# Side-chain swaps in a minibinder against a MerR family regulator

The site on this target, a MerR family transcriptional regulator from Eubacteriales, poses a problem of mixed chemistry. Its largely helical surface sets leucine, methionine and phenylalanine side chains among acidic and basic ones, so a binder has to cover nonpolar groups while leaving charged groups either paired or open to water.

Target sequence: MSVGEKLKLFRNKKDLTLKELNKLTGISISFISDIENNRRNPSIDNLKILAKALDVQVSQLLDEGTSRLPQKNISIDDKLDELEEDMKILFLKAKKLSKEDRQKVLKMMDIFVEENNN

Starting binder, 94 residues: SEKFEALDTILEFRKKYPDKEKGLIMIALIVIAIAEQGEKEGVDEKALKEFQKALKKFDKVLEDGIDEKDAKKVRKKLLKSLKKIFKALRKLMQ

The predicted pose of the binder on its target:
Amino acid sequence: MSVGEKLKLFRNKKDLTLKELNKLTGISISFISDIENNRRNPSIDNLKILAKALDVQVSQLLDEGTSRLPQKNISIDDKLDELEEDMKILFLKAKKLSKEDRQKVLKMMDIFVEENNN
Amino acid sequence: SEKFEALDTILEFRKKYPDKEKGLIMIALIVIAIAEQGEKEGVDEKALKEFQKALKKFDKVLEDGIDEKDAKKVRKKLLKSLKKIFKALRKLMQ
């Protein structure tokens, strides 16, 4: 399941309309709809706000789709749960980067490594 | 797998030293995540083996660093191993 599909699933489980989720989060109806329909990616801050309103963990919104069940190495995700929340979010976001954005991240990491090589 | 073993060592290091090498650990996590996604998209087998060797070396450097008293030495070795991983990761993602 995508992030948008997870958001819609948990919103429906809470019996919330888009308007009600808007009131709980301050996030516009159109932006929530765009997220649910995979037209926009939410920021980490938006994910935290949405997760709190839906009474779920941010990791539950970022989890991969049900078509991947049952995978035997779900243990990687379990080990990630032992990390600090910011590191877990970082790993999950990095995993979903587009091919183009992965190249941008690699270029930025090259700069960091060169600066610390001294 | 080597990624799984590296995550175990990262967790052990984080438990003992929550304030040490946080930046380098975050970089290593990004590398592992990118590599995992790249493997799902199909990769050259030789490039994969090279990446796995570099990751195993990083894992060993981090594991040895758990008991190392010289923090500068640990940081220097971690940076060196990350540089090798970046080189291997670029080949993997081509």
């Amino acid at each position: 399941m995508s992030v948008g599909e997870k958001l819609k699933l948990f919103r429906n489980k809470k019996d919330l309309t888009l308007k009600e989720l808007n009131k709980l989060t301050g996030i516009s109806i159109s932006f929530i709809s765009d997220i649910e329909n995979n037209r926009r990616n939410p920021s980490i801050d938006n994910l935290k706000i949405l997760a709190k309103a839906l009474d779920v963990q941010v990791s539950q919104l970022l989890d991969e789709g049900t078509s991947r069940l049952p995978q035997k190495n779900i243990s990687i995700d379990d080990k990630l749960d032992e990390l600090e929340e910011d590191m877990k979010i970082l790993f999950l976001k990095a995993k979903k980067l587009s091919k183009e954005d992965r190249q941008k991240v690699l270029k930025m990491m090259d700069i960091f490594v060169e600066e610390n090589n001294n | 797998s080597e990624k799984f073993e590296a995550l175990d060592t990262i967790l052990e290091f984080r438990k003992k030293y929550p304030d040490k090498e946080k930046g380098l650990i975050m970089i290593a996590l990004i590398v592992i995540a990118i590599a995992e996604q790249g493997e799902k998209e199909g990769v050259d087998e030789k490039a994969l083996k090279e990446f796995q060797k570099a990751l195993k070396k990083f894992d060993k450097v981090l594991e040895d660093g758990i008991d190392e008293k010289d923090a500068k030495k640990v940081r220097k070795k971690l940076l060196k191993s990350l540089k090798k991983i970046f080189k291997a990761l670029r080949k993997l993602m081509q």

All structures and effects on binding described here are computed predictions, not laboratory measurements. Each candidate is made from the best design so far, called the baseline, and is compared with it. Every swap is in the binder.

Candidate 1 has proline in place of Ile25, a helix 2 residue that rests against the target's Met87. It ranks lower than the baseline and is set aside. The variant has no reliable placement on the target, so its contacts are unknown. Proline lacks the backbone hydrogen that a helix uses for hydrogen bonding, and it probably disturbs helix 2 as well as removing a nonpolar partner for the methionine.

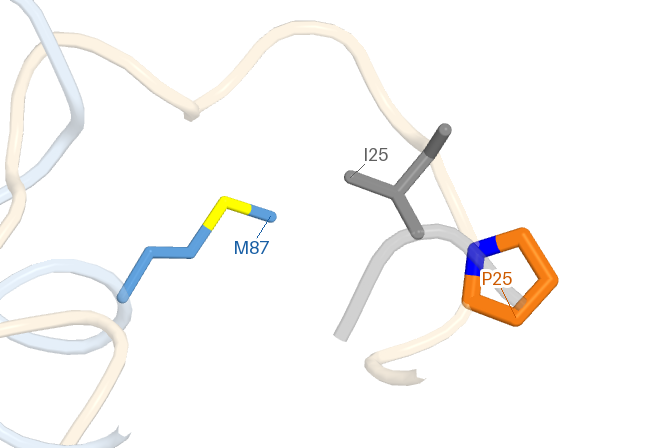
Proline (orange) in place of Ile25 (gray), with the target's Met87 in blue and the variant laid onto the baseline's pose. Each close-up shows one of several predicted models, with close polar atoms joined by dashes; the text counts only contacts that most of the models share.

Candidate 2 has glycine in place of Leu79, which lies in helix 4 and touches the target's Asn116. The swap is expected to hurt, and the baseline stays. No dependable arrangement of the complex emerges. Glycine has no side chain to pack with and leaves the backbone more flexible, so the cost may come from a looser helix, the missing contact or both.

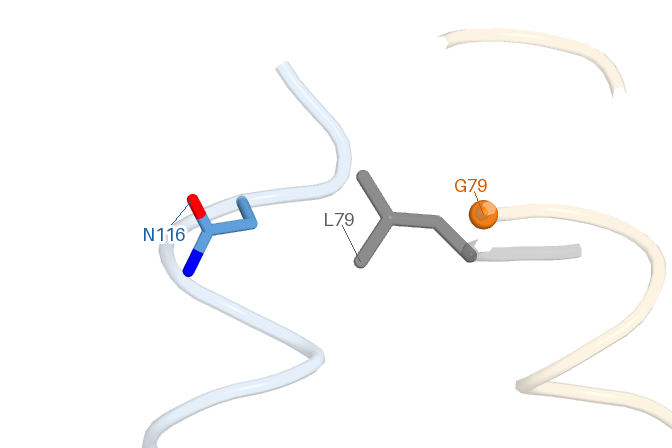
Glycine in place of Leu79, overlaid on the baseline's pose beside the target's Asn116.

Candidate 3 puts phenylalanine in place of Leu24, whose side chain reaches from helix 2 to the target's Phe112. It scores below the baseline and is dropped. Two aromatic rings can pack well together, but here the binder's position becomes uncertain. A plausible reading is that the larger, more rigid ring does not fit the space that leucine occupies.

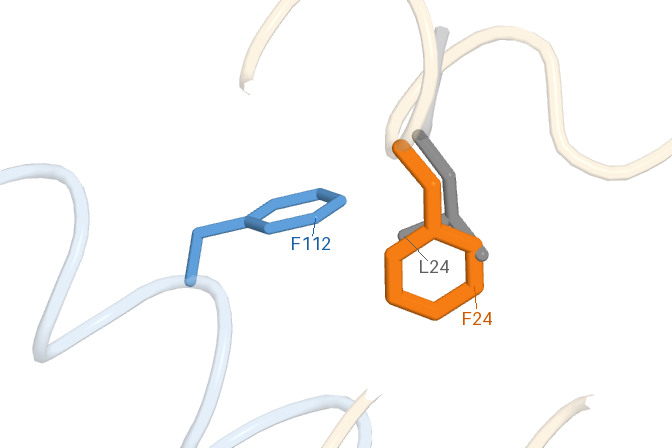
Phenylalanine in place of Leu24, shown with the target's Phe112.

Candidate 4 has asparagine in place of Asp8, a helix 1 residue that lies against the target's Lys79 and forms a salt bridge with it. It ranks about level with the baseline, which keeps its aspartate. The neutral amide still touches the lysine and now hydrogen-bonds to it. Elsewhere, binder Phe4 loses contact with target Ile76, and binder Lys15 loses its salt bridge to target Glu82. A hydrogen bond appears to be an adequate substitute for the charge pair at position 8.

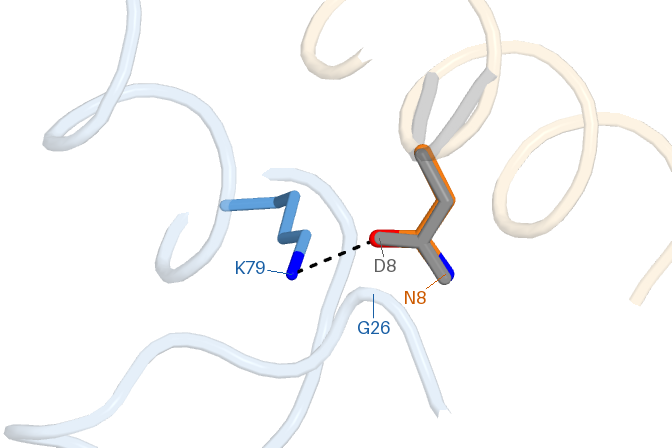
Asparagine in place of Asp8, with the target's Gly26 and Lys79 and the old binder laid onto the new pose.

Candidate 5 has valine in place of Ile30, which sits in helix 2 against the target's Leu90, Ala94 and Met109. It scores about the same as the baseline and is not carried forward. Valine reaches the same partners, and binder Ile27 gains a contact with target Met109. Both side chains are branched and nonpolar, which may be why this patch tolerates the loss of one carbon.

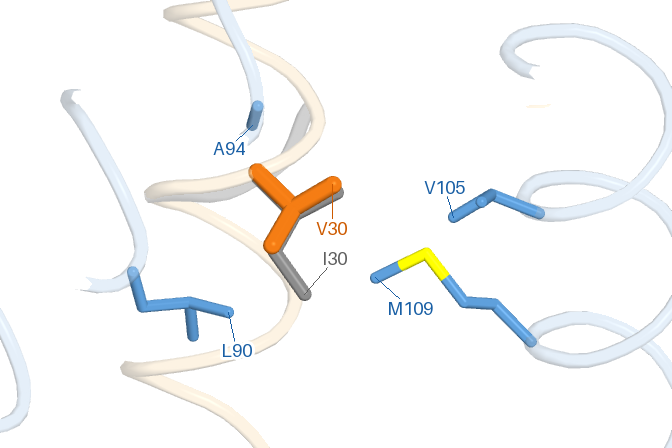
Valine in place of Ile30, among the target's Leu90, Ala94, Val105 and Met109.

Candidate 6 puts phenylalanine in place of Leu7, a helix 1 residue that touches the target's Ile76. It ranks far higher and becomes the baseline. The ring keeps that contact and extends to the target's Lys79, Leu80, Leu83 and Phe91. It probably fills a nonpolar hollow that leucine leaves partly empty, with the lysine's hydrocarbon stem as one wall. Elsewhere, binder Lys83 meets target Asn117, binder Asp8 stops packing against target Lys79, and binder Glu36 comes near the similarly charged target Asp77.

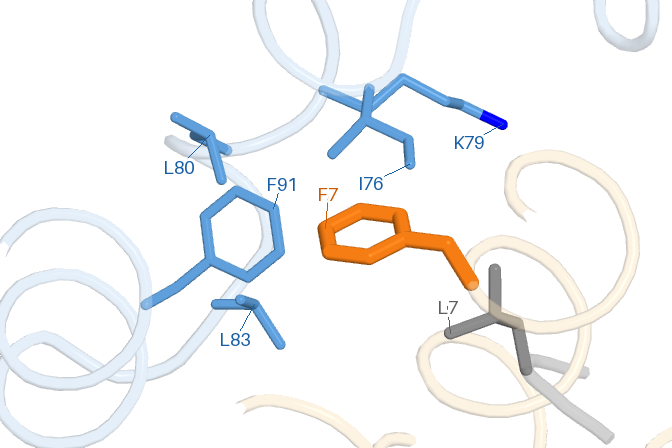
Phenylalanine in place of Leu7, with the target's Ile76, Lys79, Leu80, Leu83 and Phe91.

Candidate 7 has alanine in place of Gly38, a helix 2 position with no consistent target contact. It scores above the baseline, so Ala38 is carried forward with Phe7. The new methyl group only grazes the target's Arg102. Binder Ile27 gains contact with target Met109 and binder Ile34 with target Leu97, while binder Lys83 leaves target Asn117 and binder Met93 loses a backbone hydrogen bond to target Gln103. Alanine favors a helix much more than glycine does, so a steadier helix 2 is a likelier cause than the faint direct contact.

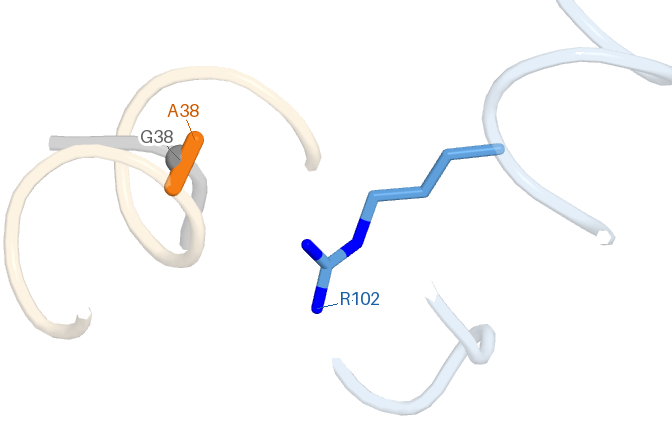
Alanine in place of Gly38, shown with the target's Arg102.

Candidate 8 has proline in place of Ala33, where helix 2 meets the target's Phe91, Ala94 and Lys95. It ranks far lower, and alanine stays. The prediction does not settle on a trustworthy complex. Proline in the middle of this helix probably bends or breaks it, which would displace the neighboring side chains that cover the target's nonpolar surface.

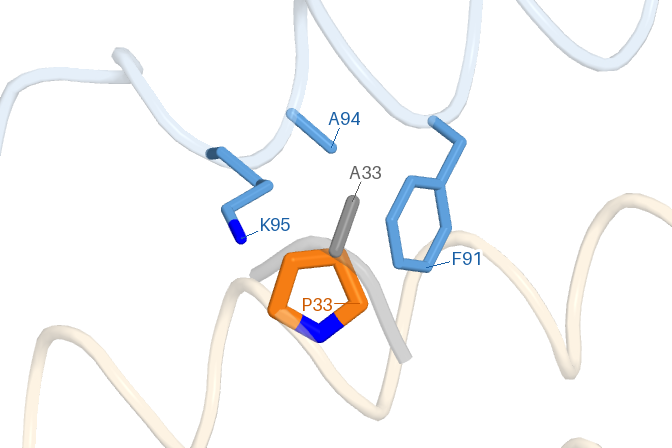
Proline in place of Ala33, beside the target's Phe91, Ala94 and Lys95.

Candidate 9 puts leucine in place of Phe7, whose ring lies among the target's Ile76, Lys79, Leu80, Leu83 and Phe91. It scores far below the baseline, and Phe7 is retained. Leucine reaches only the target's Ile76 and Lys79. Binder Glu36 is no longer close to target Asp77, but any relief from repulsion evidently fails to make up for the lost packing. This reversal of candidate 6 suggests that the ring still matters greatly with Ala38 present.

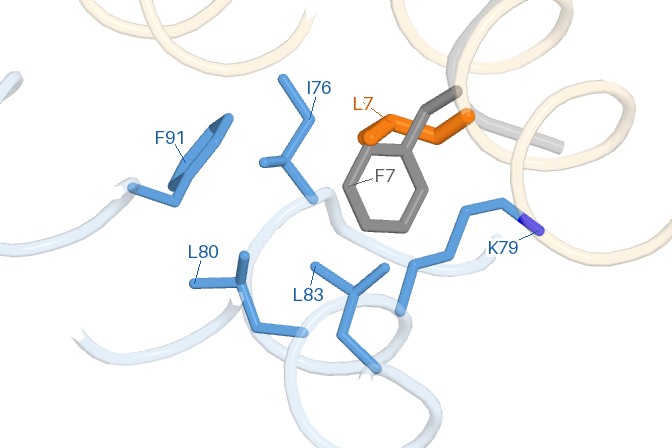
Leucine in place of Phe7, with the target's Ile76, Lys79, Leu80, Leu83 and Phe91.

Candidate 10 has tyrosine in place of Lys3, which sits near the start of helix 1 and just brushes the target's Ile76. The swap is expected to hurt greatly and is not kept. The binder can no longer be placed with confidence. The lysine's slight contact does not explain so large an effect.

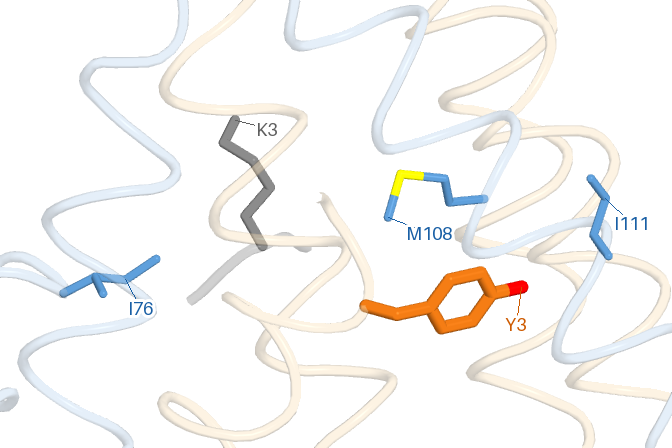
Tyrosine in place of Lys3, overlaid on the baseline's pose with the target's Ile76, Met108 and Ile111.

Candidate 11 has glutamine in place of Glu36, a helix 2 residue whose negative charge lies near that of the target's Asp77. The ranking is essentially unchanged, and the baseline keeps glutamate. Glutamine makes only glancing contact with the target's Ile76, Asp77, Phe91 and Lys95, and binder Phe4 loses its packing against target Ser75 and Lys79. The repulsion may be mild to begin with, or its removal may be offset by those losses.

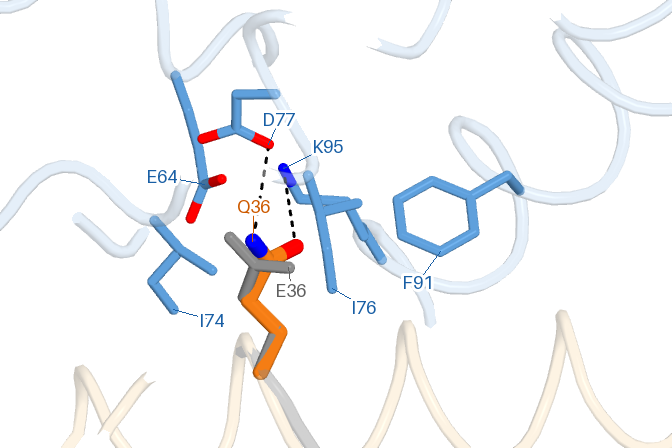
Glutamine in place of Glu36, with the target's Glu64, Ile74, Ile76, Asp77, Phe91 and Lys95 and the old binder laid onto the new pose.

Candidate 12 puts glutamine in place of Leu29, which projects from helix 2 onto the target's Leu83, Met87 and Phe91. It ranks far lower and is discarded. There is no reliable complex from which to read new contacts. The likely difficulty is that a polar amide must shed water to enter this greasy patch and finds no good hydrogen-bonding partner there.

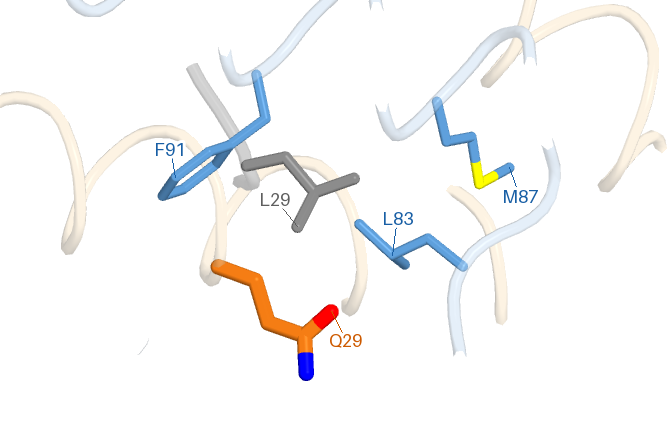
Glutamine in place of Leu29, overlaid on the baseline's pose with the target's Leu83, Met87 and Phe91.

Candidate 13 has methionine in place of Arg14, a helix 1 residue that forms a salt bridge with the target's Glu84 and leans on its Met87. It scores far below the baseline, so arginine stays. Methionine touches the target's Leu83 and Met87, but the salt bridge is gone, the binder shifts on the target, and binder Phe4 loses contact with target Lys79. The charge pair probably helps to hold helix 1 in position, a job that nonpolar contact alone does not seem to do.

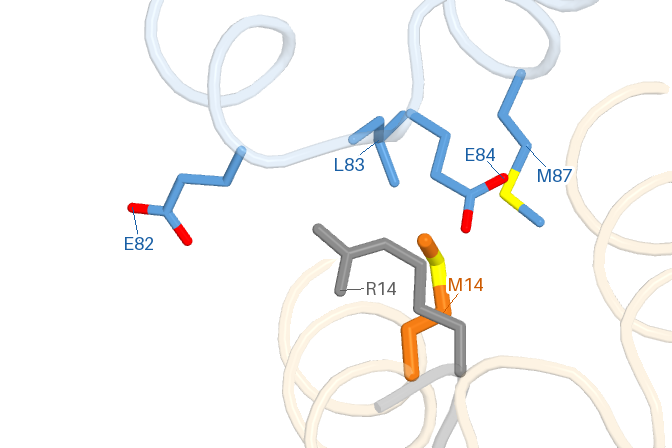
Methionine in place of Arg14, near the target's Glu82, Leu83, Glu84 and Met87.

Candidate 14 has isoleucine in place of Leu29, the helix 2 contact with the target's Leu83, Met87 and Phe91. It is expected neither to help nor to hurt appreciably, and leucine stays. Isoleucine keeps the same partners, although binder Ile32 loses contact with target Phe91. The patch seems to accept different branching when size and nonpolar character are preserved.

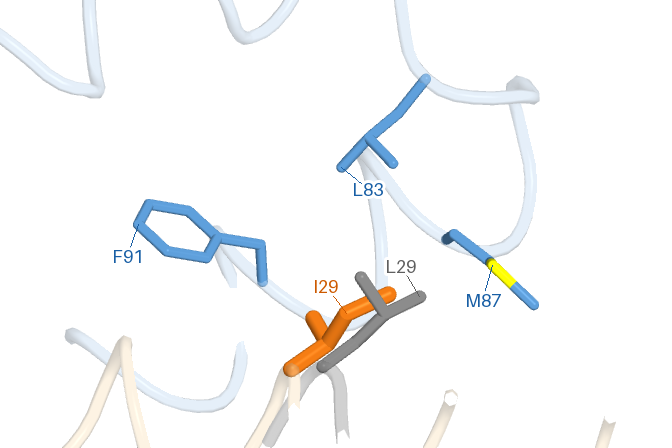
Isoleucine in place of Leu29, with the target's Leu83, Met87 and Phe91.

Candidate 15 puts tyrosine in place of Leu29, again facing the target's Leu83, Met87 and Phe91. It ranks far lower, leaving the baseline as it is. No convincing bound arrangement is predicted. Tyrosine adds both bulk and a polar hydroxyl, and either could be at fault. Together with the glutamine and isoleucine results, this points to a space suited to a nonpolar side chain of about leucine's size.

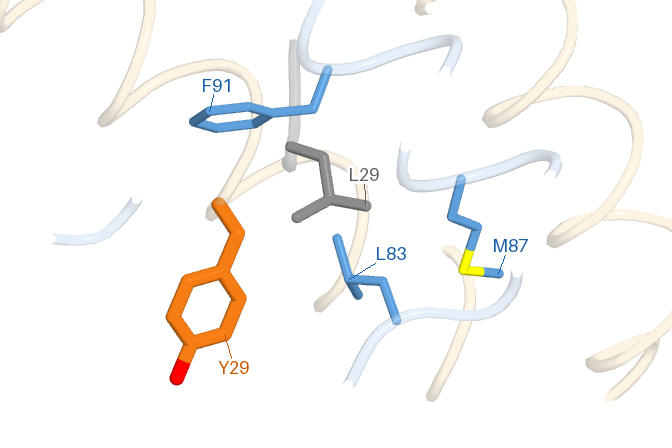
Tyrosine in place of Leu29, overlaid on the baseline's pose with the target's Leu83, Met87 and Phe91.

Candidate 16 combines threonine in place of Ala6 with leucine in place of Phe86. Ala6, in helix 1, has no lasting target contact, while Phe86, in helix 4, lies against the target's Leu106, Met109, Asp110 and Val113. The candidate scores above the baseline, and both swaps are kept. Thr6 also lacks a lasting contact, and Leu86 keeps the ring's partners. Binder Leu24 gains contact with target Phe112 and binder Val31 with target Met109, while binder Leu89 parts from target Leu106. The smaller side chain at position 86 may let helix 2 settle against the target, but neither swap is tried alone, so neither can take the credit.

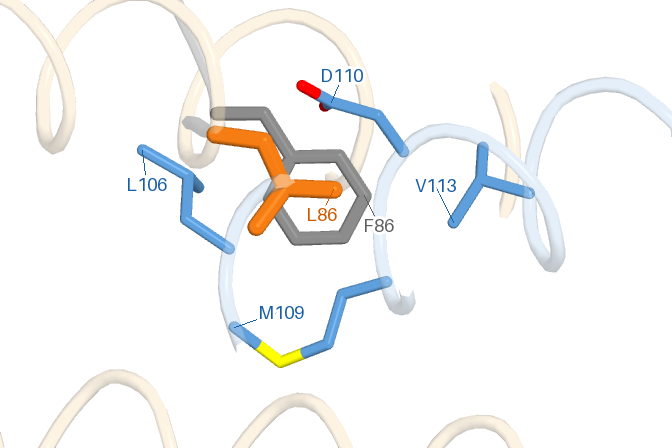
Leucine in place of Phe86, with the target's Leu106, Met109, Asp110 and Val113 and the old binder laid onto the new pose.

The best design overall is candidate 16, which differs from the start by Thr6, Phe7, Ala38 and Leu86. It ranks far higher than the starting binder, and its interface is predicted with confidence.

Final sequence: SEKFETFDTILEFRKKYPDKEKGLIMIALIVIAIAEQAEKEGVDEKALKEFQKALKKFDKVLEDGIDEKDAKKVRKKLLKSLKKILKALRKLMQ

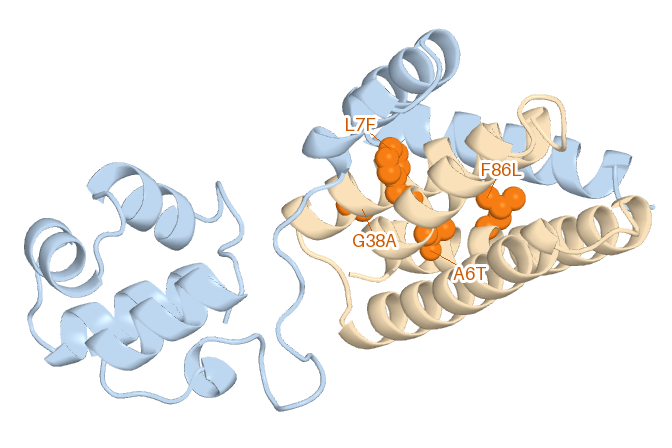
The whole final complex, with the target in pale blue, the binder in pale orange and the side chains that differ from the start as orange spheres.

Against this target, the predictions favor a nonpolar face built from binder helices 1, 2 and 4, with each side chain sized to its patch. The clearest preference is for phenylalanine over leucine at position 7, where the ring reaches the target's Leu80, Leu83 and Phe91. Position 29 faces some of the same residues but favors leucine or isoleucine. Leu24, Ile25 and Ala33 are worth keeping along helix 2, and position 30 accepts isoleucine or valine. On helix 4, leucine is preferred to glycine at position 79, and leucine at 86 is supported in combination with Thr6.

Around that face, the predictions favor keeping binder Arg14 paired with target Glu84. Charge appears to matter less at positions 8 and 36, where neutral amides rank about the same. They also favor residues that support a helix, such as alanine over glycine at position 38. The swaps to avoid are proline within helix 2, glutamine or tyrosine at 29, methionine at 14, phenylalanine at 24 and tyrosine at 3. Added aromatic bulk is expected to help only where the target appears to have room for it.